# Designing a helical minibinder against an Erysipelotrichales transcriptional regulator

The site on this helix-turn-helix transcriptional regulator from Erysipelotrichales mixes hydrophobic side chains with charged ones. A binder has to cover the greasy surface without stranding those charges away from water or a partner.

Target sequence: MSYEYQDKSLPNRFKQCRIEANIDIKTMSDLLGVQRRSIRKYESSQTIPSAPNLVKMHQAYNVSLDFLMHIDDYRNHIEYINKALGIDDELLKLISSVNNLNHIKRINNFIKIHYKEYKL

Starting binder, 73 residues long: MKKWTKEQREEFERERKAYFEELKEFLRSADESEKKAPEELKKIIREIQDKLFDEMMDRQEKRWDEFYKRLRQ

Structure prediction before any mutation:
């Protein structure tokens, strides 16, 4: 098997997401109603799963279809929004420790407004 | 759909980054000040920090209102 085959990847996060979800090939083949070799072929980009099976994979692995299909790099929509707004993990931690409810509301409202304007 | 110029997008990104860095620095500094304070002063320090937070947010909200007015001409 050549390394060039990996470089052809149209969406090849199937193996990554299965391993991160702690699901073995047998369990996934049973879930999709396919043979184990079909799972291996999906993960090596030899075949493309059907749309119904992509939905089942997205649900089983608990990641967005866009992430699973390598369309974007964010596992879910919330992660995308935070990164697009430039809110790092340290700031999120500091905000989560704010005890004043009115301050939390002011921070959230400011973020909501700037998210809207950014999309324009 | 309104389109911003490259310069307007770069200014927006700088202003957004500056806002979040100021917020982060304020929250970090406020947490450190409260932790260092003698117990009998913590309530007063929290009240001062609450007022300072509101003043910071007032300044930022005004700054951003002016920024958007410039972009929407």
């Amino acid at each position: 098997m050549s390394y060039e085959y990996q470089d052809k990847s149209l969406p090849n996060r199937f193996k990554q997401c299965r391993i991160e979800a702690n699901i073995d090939i047998k369990t996934m083949s049973d879930l999709l109603g396919v043979q184990r070799r079909s799972i291996r072929k999906y993960e090596s980009s030899q075949t493309i799963p059907s749309a119904p099976n992509l939905v089942k994979m997205h649900q089983a692995y608990n990641v967005s279809l866009d992430f699973l299909m390598h369309i974007d790099d964010y596992r879910n929509h919330i992660e995308y929004i935070n990164k697009a707004l430039g809110i790092d993990d340290e700031l999120l931690k500091l905000i989560s420790s704010v005890n004043n409810l009115n301050h939390i509301k002011r921070i959230n409202n400011f973020i909501k407004i700037h998210y809207k304007e950014y999309k324009l | 759909m309104k389109k911003w110029t490259k310069e307007q997008r770069e200014e927006f990104e700088r202003e957004r980054k500056a806002y979040f860095e100021e917020l982060k620095e304020f929250l970090r500094s406020a947490d450190e000040s409260e932790k260092k304070a003698p117990e009998e002063l913590k309530k007063i320090i929290r009240e001062i920090q609450d007022k300072l937070f509101d003043e910071m947010m007032d300044r930022q909200e005004k700054r951003w209102d002016e920024f958007y007015k410039r972009l929407r001409q």

All structures and outcomes here are computed: they describe the predicted quality of the interface and have not been tested by experiment.

Each mutant is compared with the parent sequence, the best design up to that point, and its changes are kept only where stated. Residues numbered above 73 belong to the target, and the others named here belong to the binder.

## 1. D31L/D54N

Aspartates become leucine in binder helix 1 and asparagine in helix 2. Their old contacts are unknown, since the starting design has no reliable placement on the target. The pair is predicted to be very helpful, and the mutant becomes the parent sequence. N54 hydrogen-bonds to target R106, while L31 only grazes L94. The new bond or the removal of negative charge may be responsible, but neither change is tested alone.

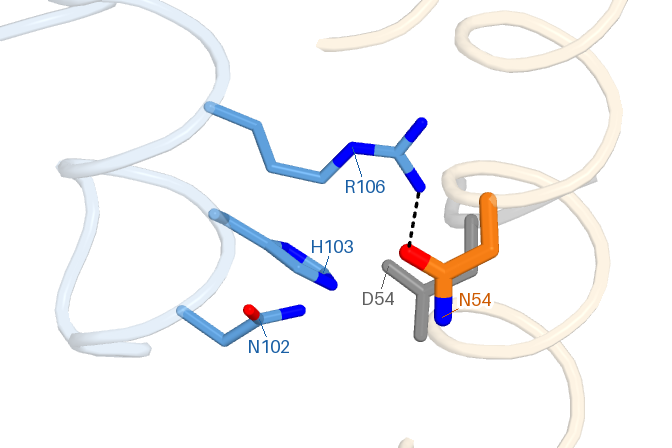
D54N beside target N102, H103 and R106, with the old side chain gray, the new one orange and target residues blue. These views use one predicted model apiece and draw its polar contacts as dashes; the text goes by what most predictions agree on, which may be fewer bonds.

## 2. L23F/M57R

Binder L23 in helix 1, which rests on target L91 and I107, becomes phenylalanine, and M57 in helix 2, against R106 and F110, becomes arginine. This is predicted to be very harmful. No dependable complex forms, perhaps because the ring crowds its neighbors or the arginine repels R106.

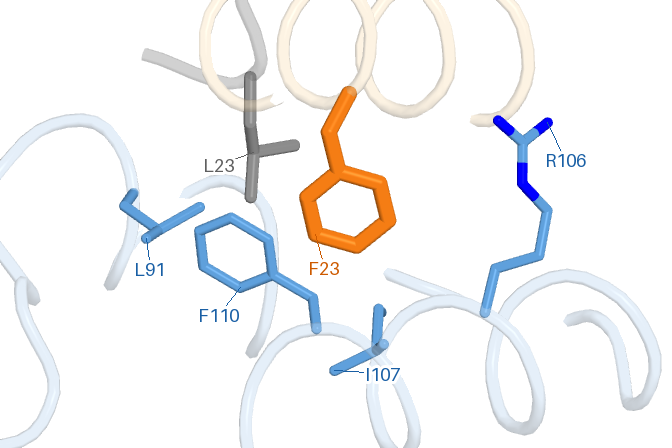
L23F with target L91, R106, I107 and F110.

## 3. L31I/F53E

Isoleucine replaces L31, at the edge of target L94, and glutamate replaces F53, which lies on H103, R106 and I107. The combination is predicted to be harmless but brings no gain. I31 meets V98, and E53 hydrogen-bonds to H103 and forms a salt bridge with R106. These polar bonds may offset the lost ring, although contacts also shift along helix 1.

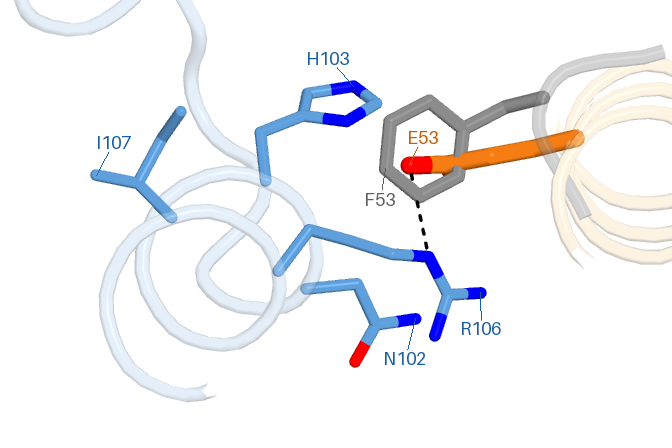
F53E with target N102, H103, R106 and I107.

## 4. L23Y/Q49K

Tyrosine takes the place of L23 against target L91 and I107, and lysine replaces Q49, which brushes H103. Together they are predicted to be severely harmful, leaving the binder's position uncertain. A bulky, polar-tipped ring may fit poorly between aliphatic side chains, though the lysine could contribute.

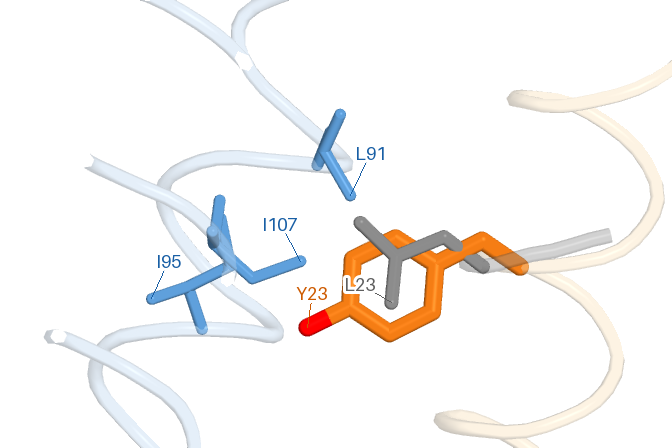
L23Y with target L91, I95 and I107.

## 5. K24Y/F53T

Binder K24 forms salt bridges with target D88 and E90 and lies along L91 and L94. It becomes tyrosine, while F53, on H103, R106 and I107, shrinks to threonine. The mutant is predicted to be very harmful and has no convincing placement. Lost charge pairing, lost packing or both could explain it.

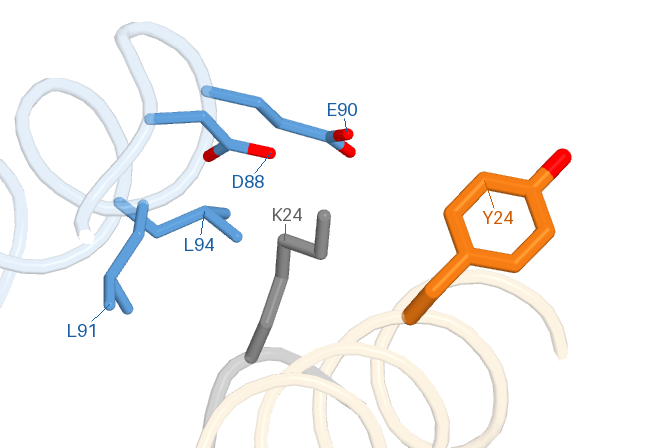
K24Y laid onto the parent's pose, with target D88, E90, L91 and L94.

## 6. K17T

Threonine replaces K17, a helix 1 residue with no steady target contact. The change is predicted to be harmful. T17 also finds no partner, and binder M1 gains a contact with L120, so the contacts offer no explanation. Threonine's weaker preference for helices is one possibility.

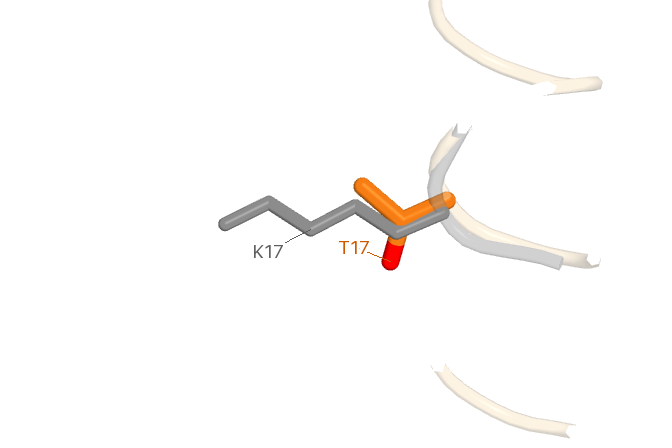
K17T, with no target residue near enough to draw.

## 7. F20M/M57F

F20, packed against target I87, L91 and I111, trades residue types with M57, which touches R106 and F110. The swap is predicted to be harmless, roughly matching the parent sequence. M20 keeps I87 and L91 but loses I111, while F57 adds I107. Both positions stay hydrophobic, and a loss at one may balance a gain at the other.

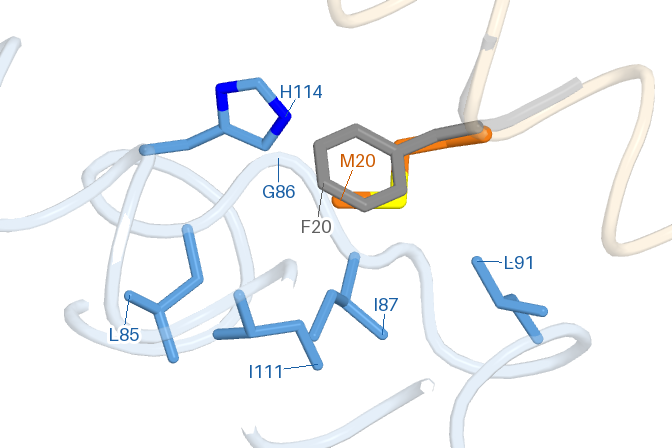
F20M among target residues including I87, L91 and I111.

## 8. L31E

L31, in light contact with target L94, becomes glutamate. This is predicted to be harmful, although E31 grazes L94 just as leucine does. An acid probably sits poorly beside this nonpolar residue, which would also fit the gain when D31 is replaced in mutant 1.

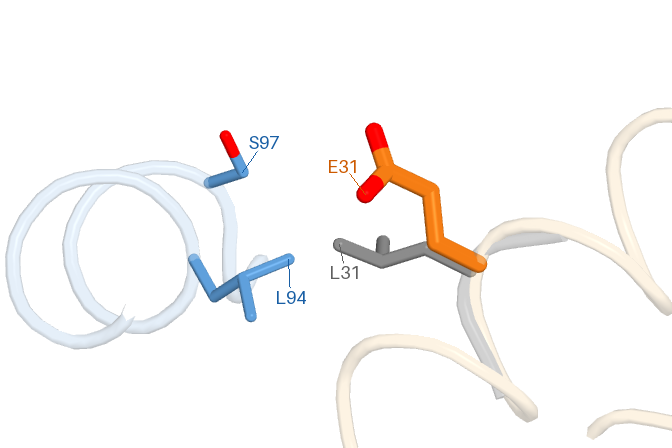
L31E with target L94 and S97.

## 9. F53Y

A hydroxyl is added to the F53 ring, which lies against target H103, R106 and I107. That alone is predicted to be very harmful, and the complex is no longer well defined. Since flexible glutamate is tolerated in mutant 3, the trouble may be the length of the rigid side chain more than its polarity.

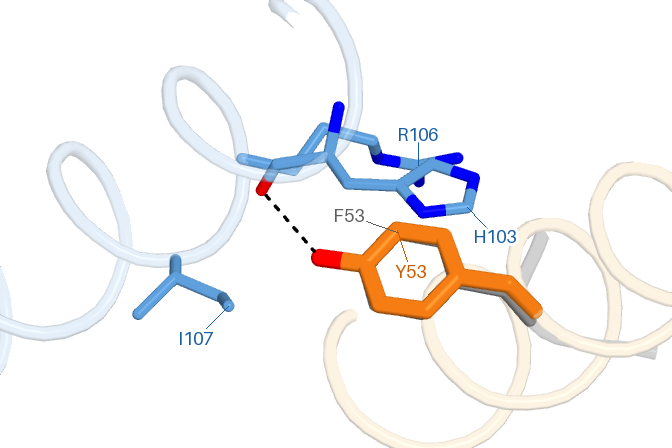
F53Y with target H103, R106 and I107.

## 10. F12M/F53N

Methionine replaces F12, which skims target H114, and asparagine replaces F53 on H103, R106 and I107. The pair is predicted to be strongly harmful, with no reliable binding arrangement. Asparagine may supply neither the ring's packing nor glutamate's salt bridge, but an effect of F12M cannot be excluded.

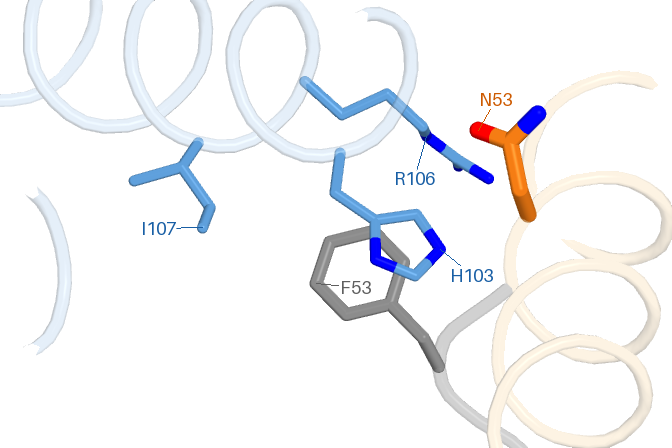
F53N laid onto the parent's pose, with target H103, R106 and I107.

## 11. Y19Q/M57N

Binder Y19 and M57 meet target F110 from different helices, and M57 also touches R106. Turning both into amides is predicted to be very harmful. The binder loses its defined position, plausibly because these polar groups make a poor cover for the F110 ring.

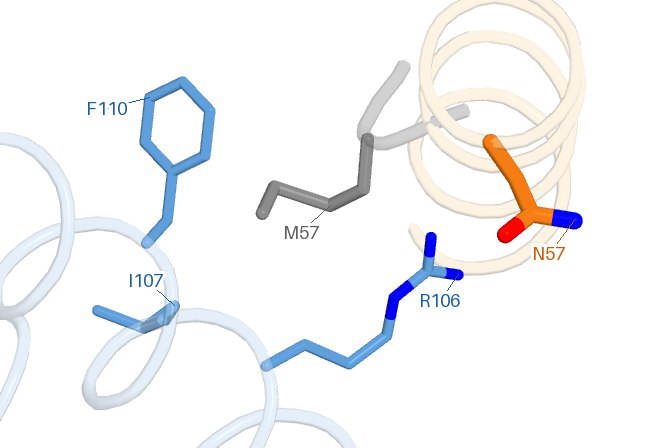
M57N laid onto the parent's pose, with target R106, I107 and F110.

## 12. L23I

L23, against target L91 and I107, is exchanged for its isomer. The change is predicted to be severely harmful, and no trustworthy complex remains. Isoleucine is similarly greasy but branches closer to the backbone. Along with the two aromatic replacements, this suggests that the position depends on leucine's shape.

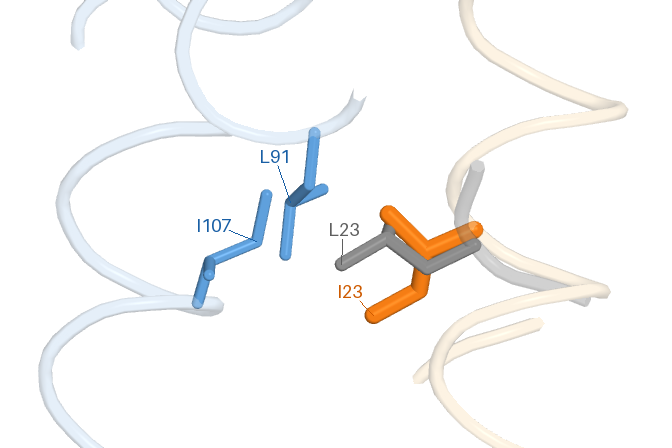
L23I with target L91 and I107.

## 13. R28Y/Y68I

Tyrosine replaces R28, which pairs with target E90 and leans on L94. Isoleucine replaces Y68, which contacts I113 and E117 and hydrogen-bonds to H114. These changes are predicted to be harmful. Y28 keeps only L94 and I68 only E117. New packing by binder F12 and W64 apparently cannot make up for the lost interactions.

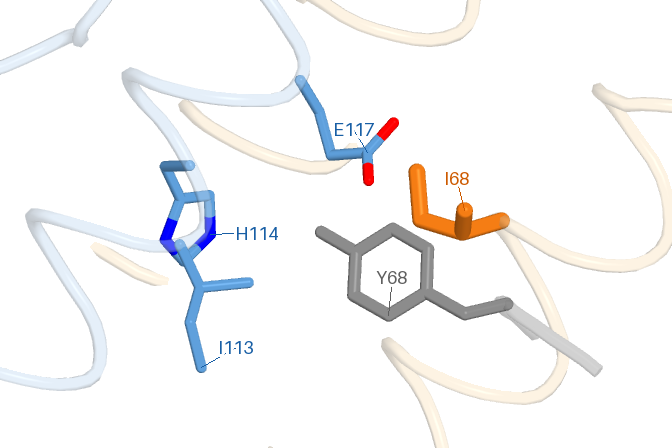
Y68I with target I113, H114 and E117.

## 14. M57D/E61Q

M57, on target R106 and F110, becomes aspartate, and E61, salt-bridged to R106, becomes glutamine. Moving the negative charge one helical turn in this way is predicted to be very harmful. The binder cannot be placed reliably, perhaps because a short acid is ill suited to F110, though the lost salt bridge is not tested separately here.

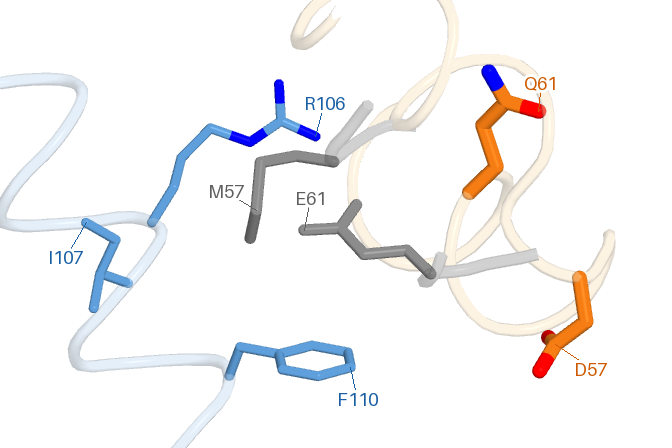
M57D/E61Q laid onto the parent's pose, with target R106, I107 and F110.

## 15. R16G/Y19F

Binder R16 hydrogen-bonds to the backbone of target A84 and L85 and contacts L85 and H114. It becomes glycine, while Y19, on F110, loses its hydroxyl. The pair is predicted to be helpful and enters the parent sequence.

F19 stays on F110 and G16 scarcely reaches L85, but binder F12 now meets L85, and E13 and K17 meet A84. A close approach between like charges, binder E21 and target D88, also disappears. Removing the long arginine may let helix 1 settle closer, although the benefit could come from either change.

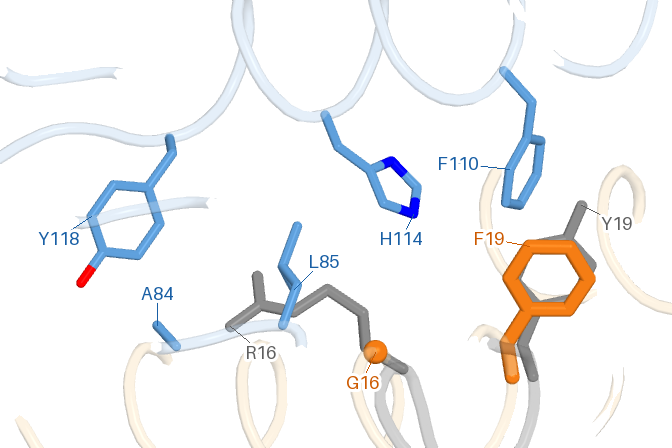
R16G/Y19F with target A84, L85, F110, H114 and Y118.

## 16. Q60E

Q60 in helix 2, resting on target F110, becomes glutamate. The change is predicted to be helpful and is carried forward. E60 touches the same residue, so direct contacts do not account for the gain. Longer-range attraction to R106 is a possible cause.

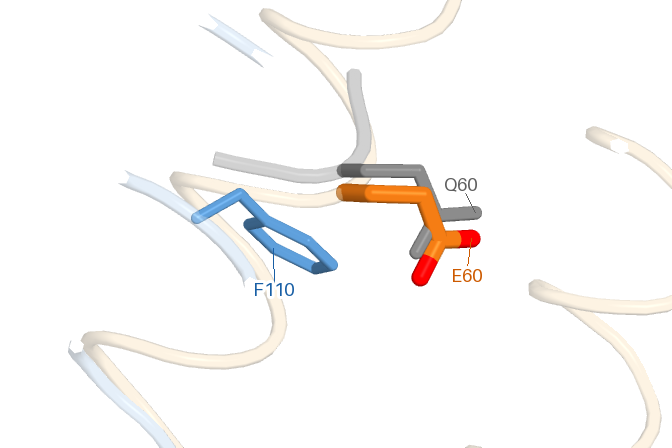
Q60E with target F110.

## 17. E61V

Valine replaces E61, which in this parent sequence forms a salt bridge with target R106 and touches F110. The change is predicted to be harmless, with no advantage, and is not kept. V61 retains the F110 contact and loses the bridge, which may be dispensable because binder N54 and D58 also engage R106.

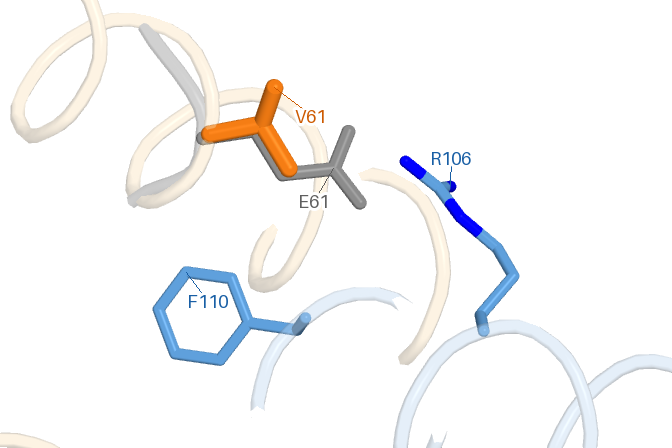
E61V with target R106 and F110.

## The final design and what the target favors

The best design is mutant 16, which carries R16G/Y19F/D31L/D54N/Q60E. Its predicted interface is confident and far better than that of the starting binder.

Final sequence: MKKWTKEQREEFEREGKAFFEELKEFLRSALESEKKAPEELKKIIREIQDKLFNEMMDREEKRWDEFYKRLRQ

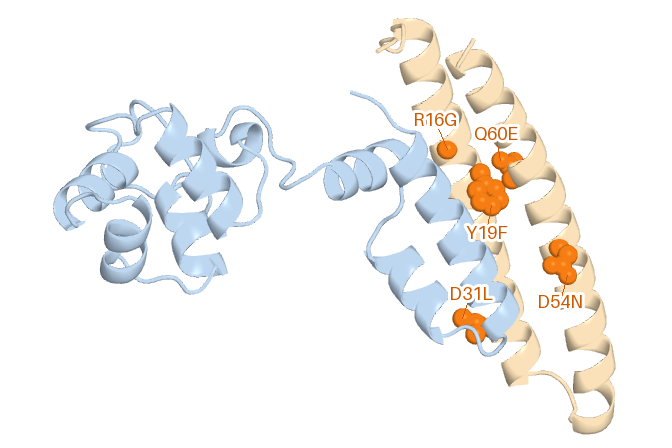
The final complex, with the target pale blue, the binder pale orange and side chains that differ from the start as orange spheres.

The predictions favor a hydrophobic core shared between the binder's helices. F19, F20, L23, L27, F53, M57 and W64 cover a target surface that includes L91, L94, I107 and F110. Leucine is favored at 23, and phenylalanine at 53, where glutamate is also tolerated alongside L31I. Positions 20 and 57 accept an exchange of phenylalanine and methionine.

Around this core, the modelled interface matches the target's charges. Binder K24 pairs with D88 and E90, R28 with E90, and R72 with E117, while N54, D58 and the replaceable E61 surround R106, and Y68 hydrogen-bonds to H114. The predictions also favor a nonpolar residue at 31, glutamate at 60, and G16 together with F19.

The clearest things to avoid are isoleucine at 23, tyrosine at 53, glutamate at 31 and threonine at 17. On the weaker evidence of paired changes, the predictions also disfavor aromatic rings at 23, small polar residues at 53, polar or charged residues at 57, and giving up the positive charges at 24 and 28.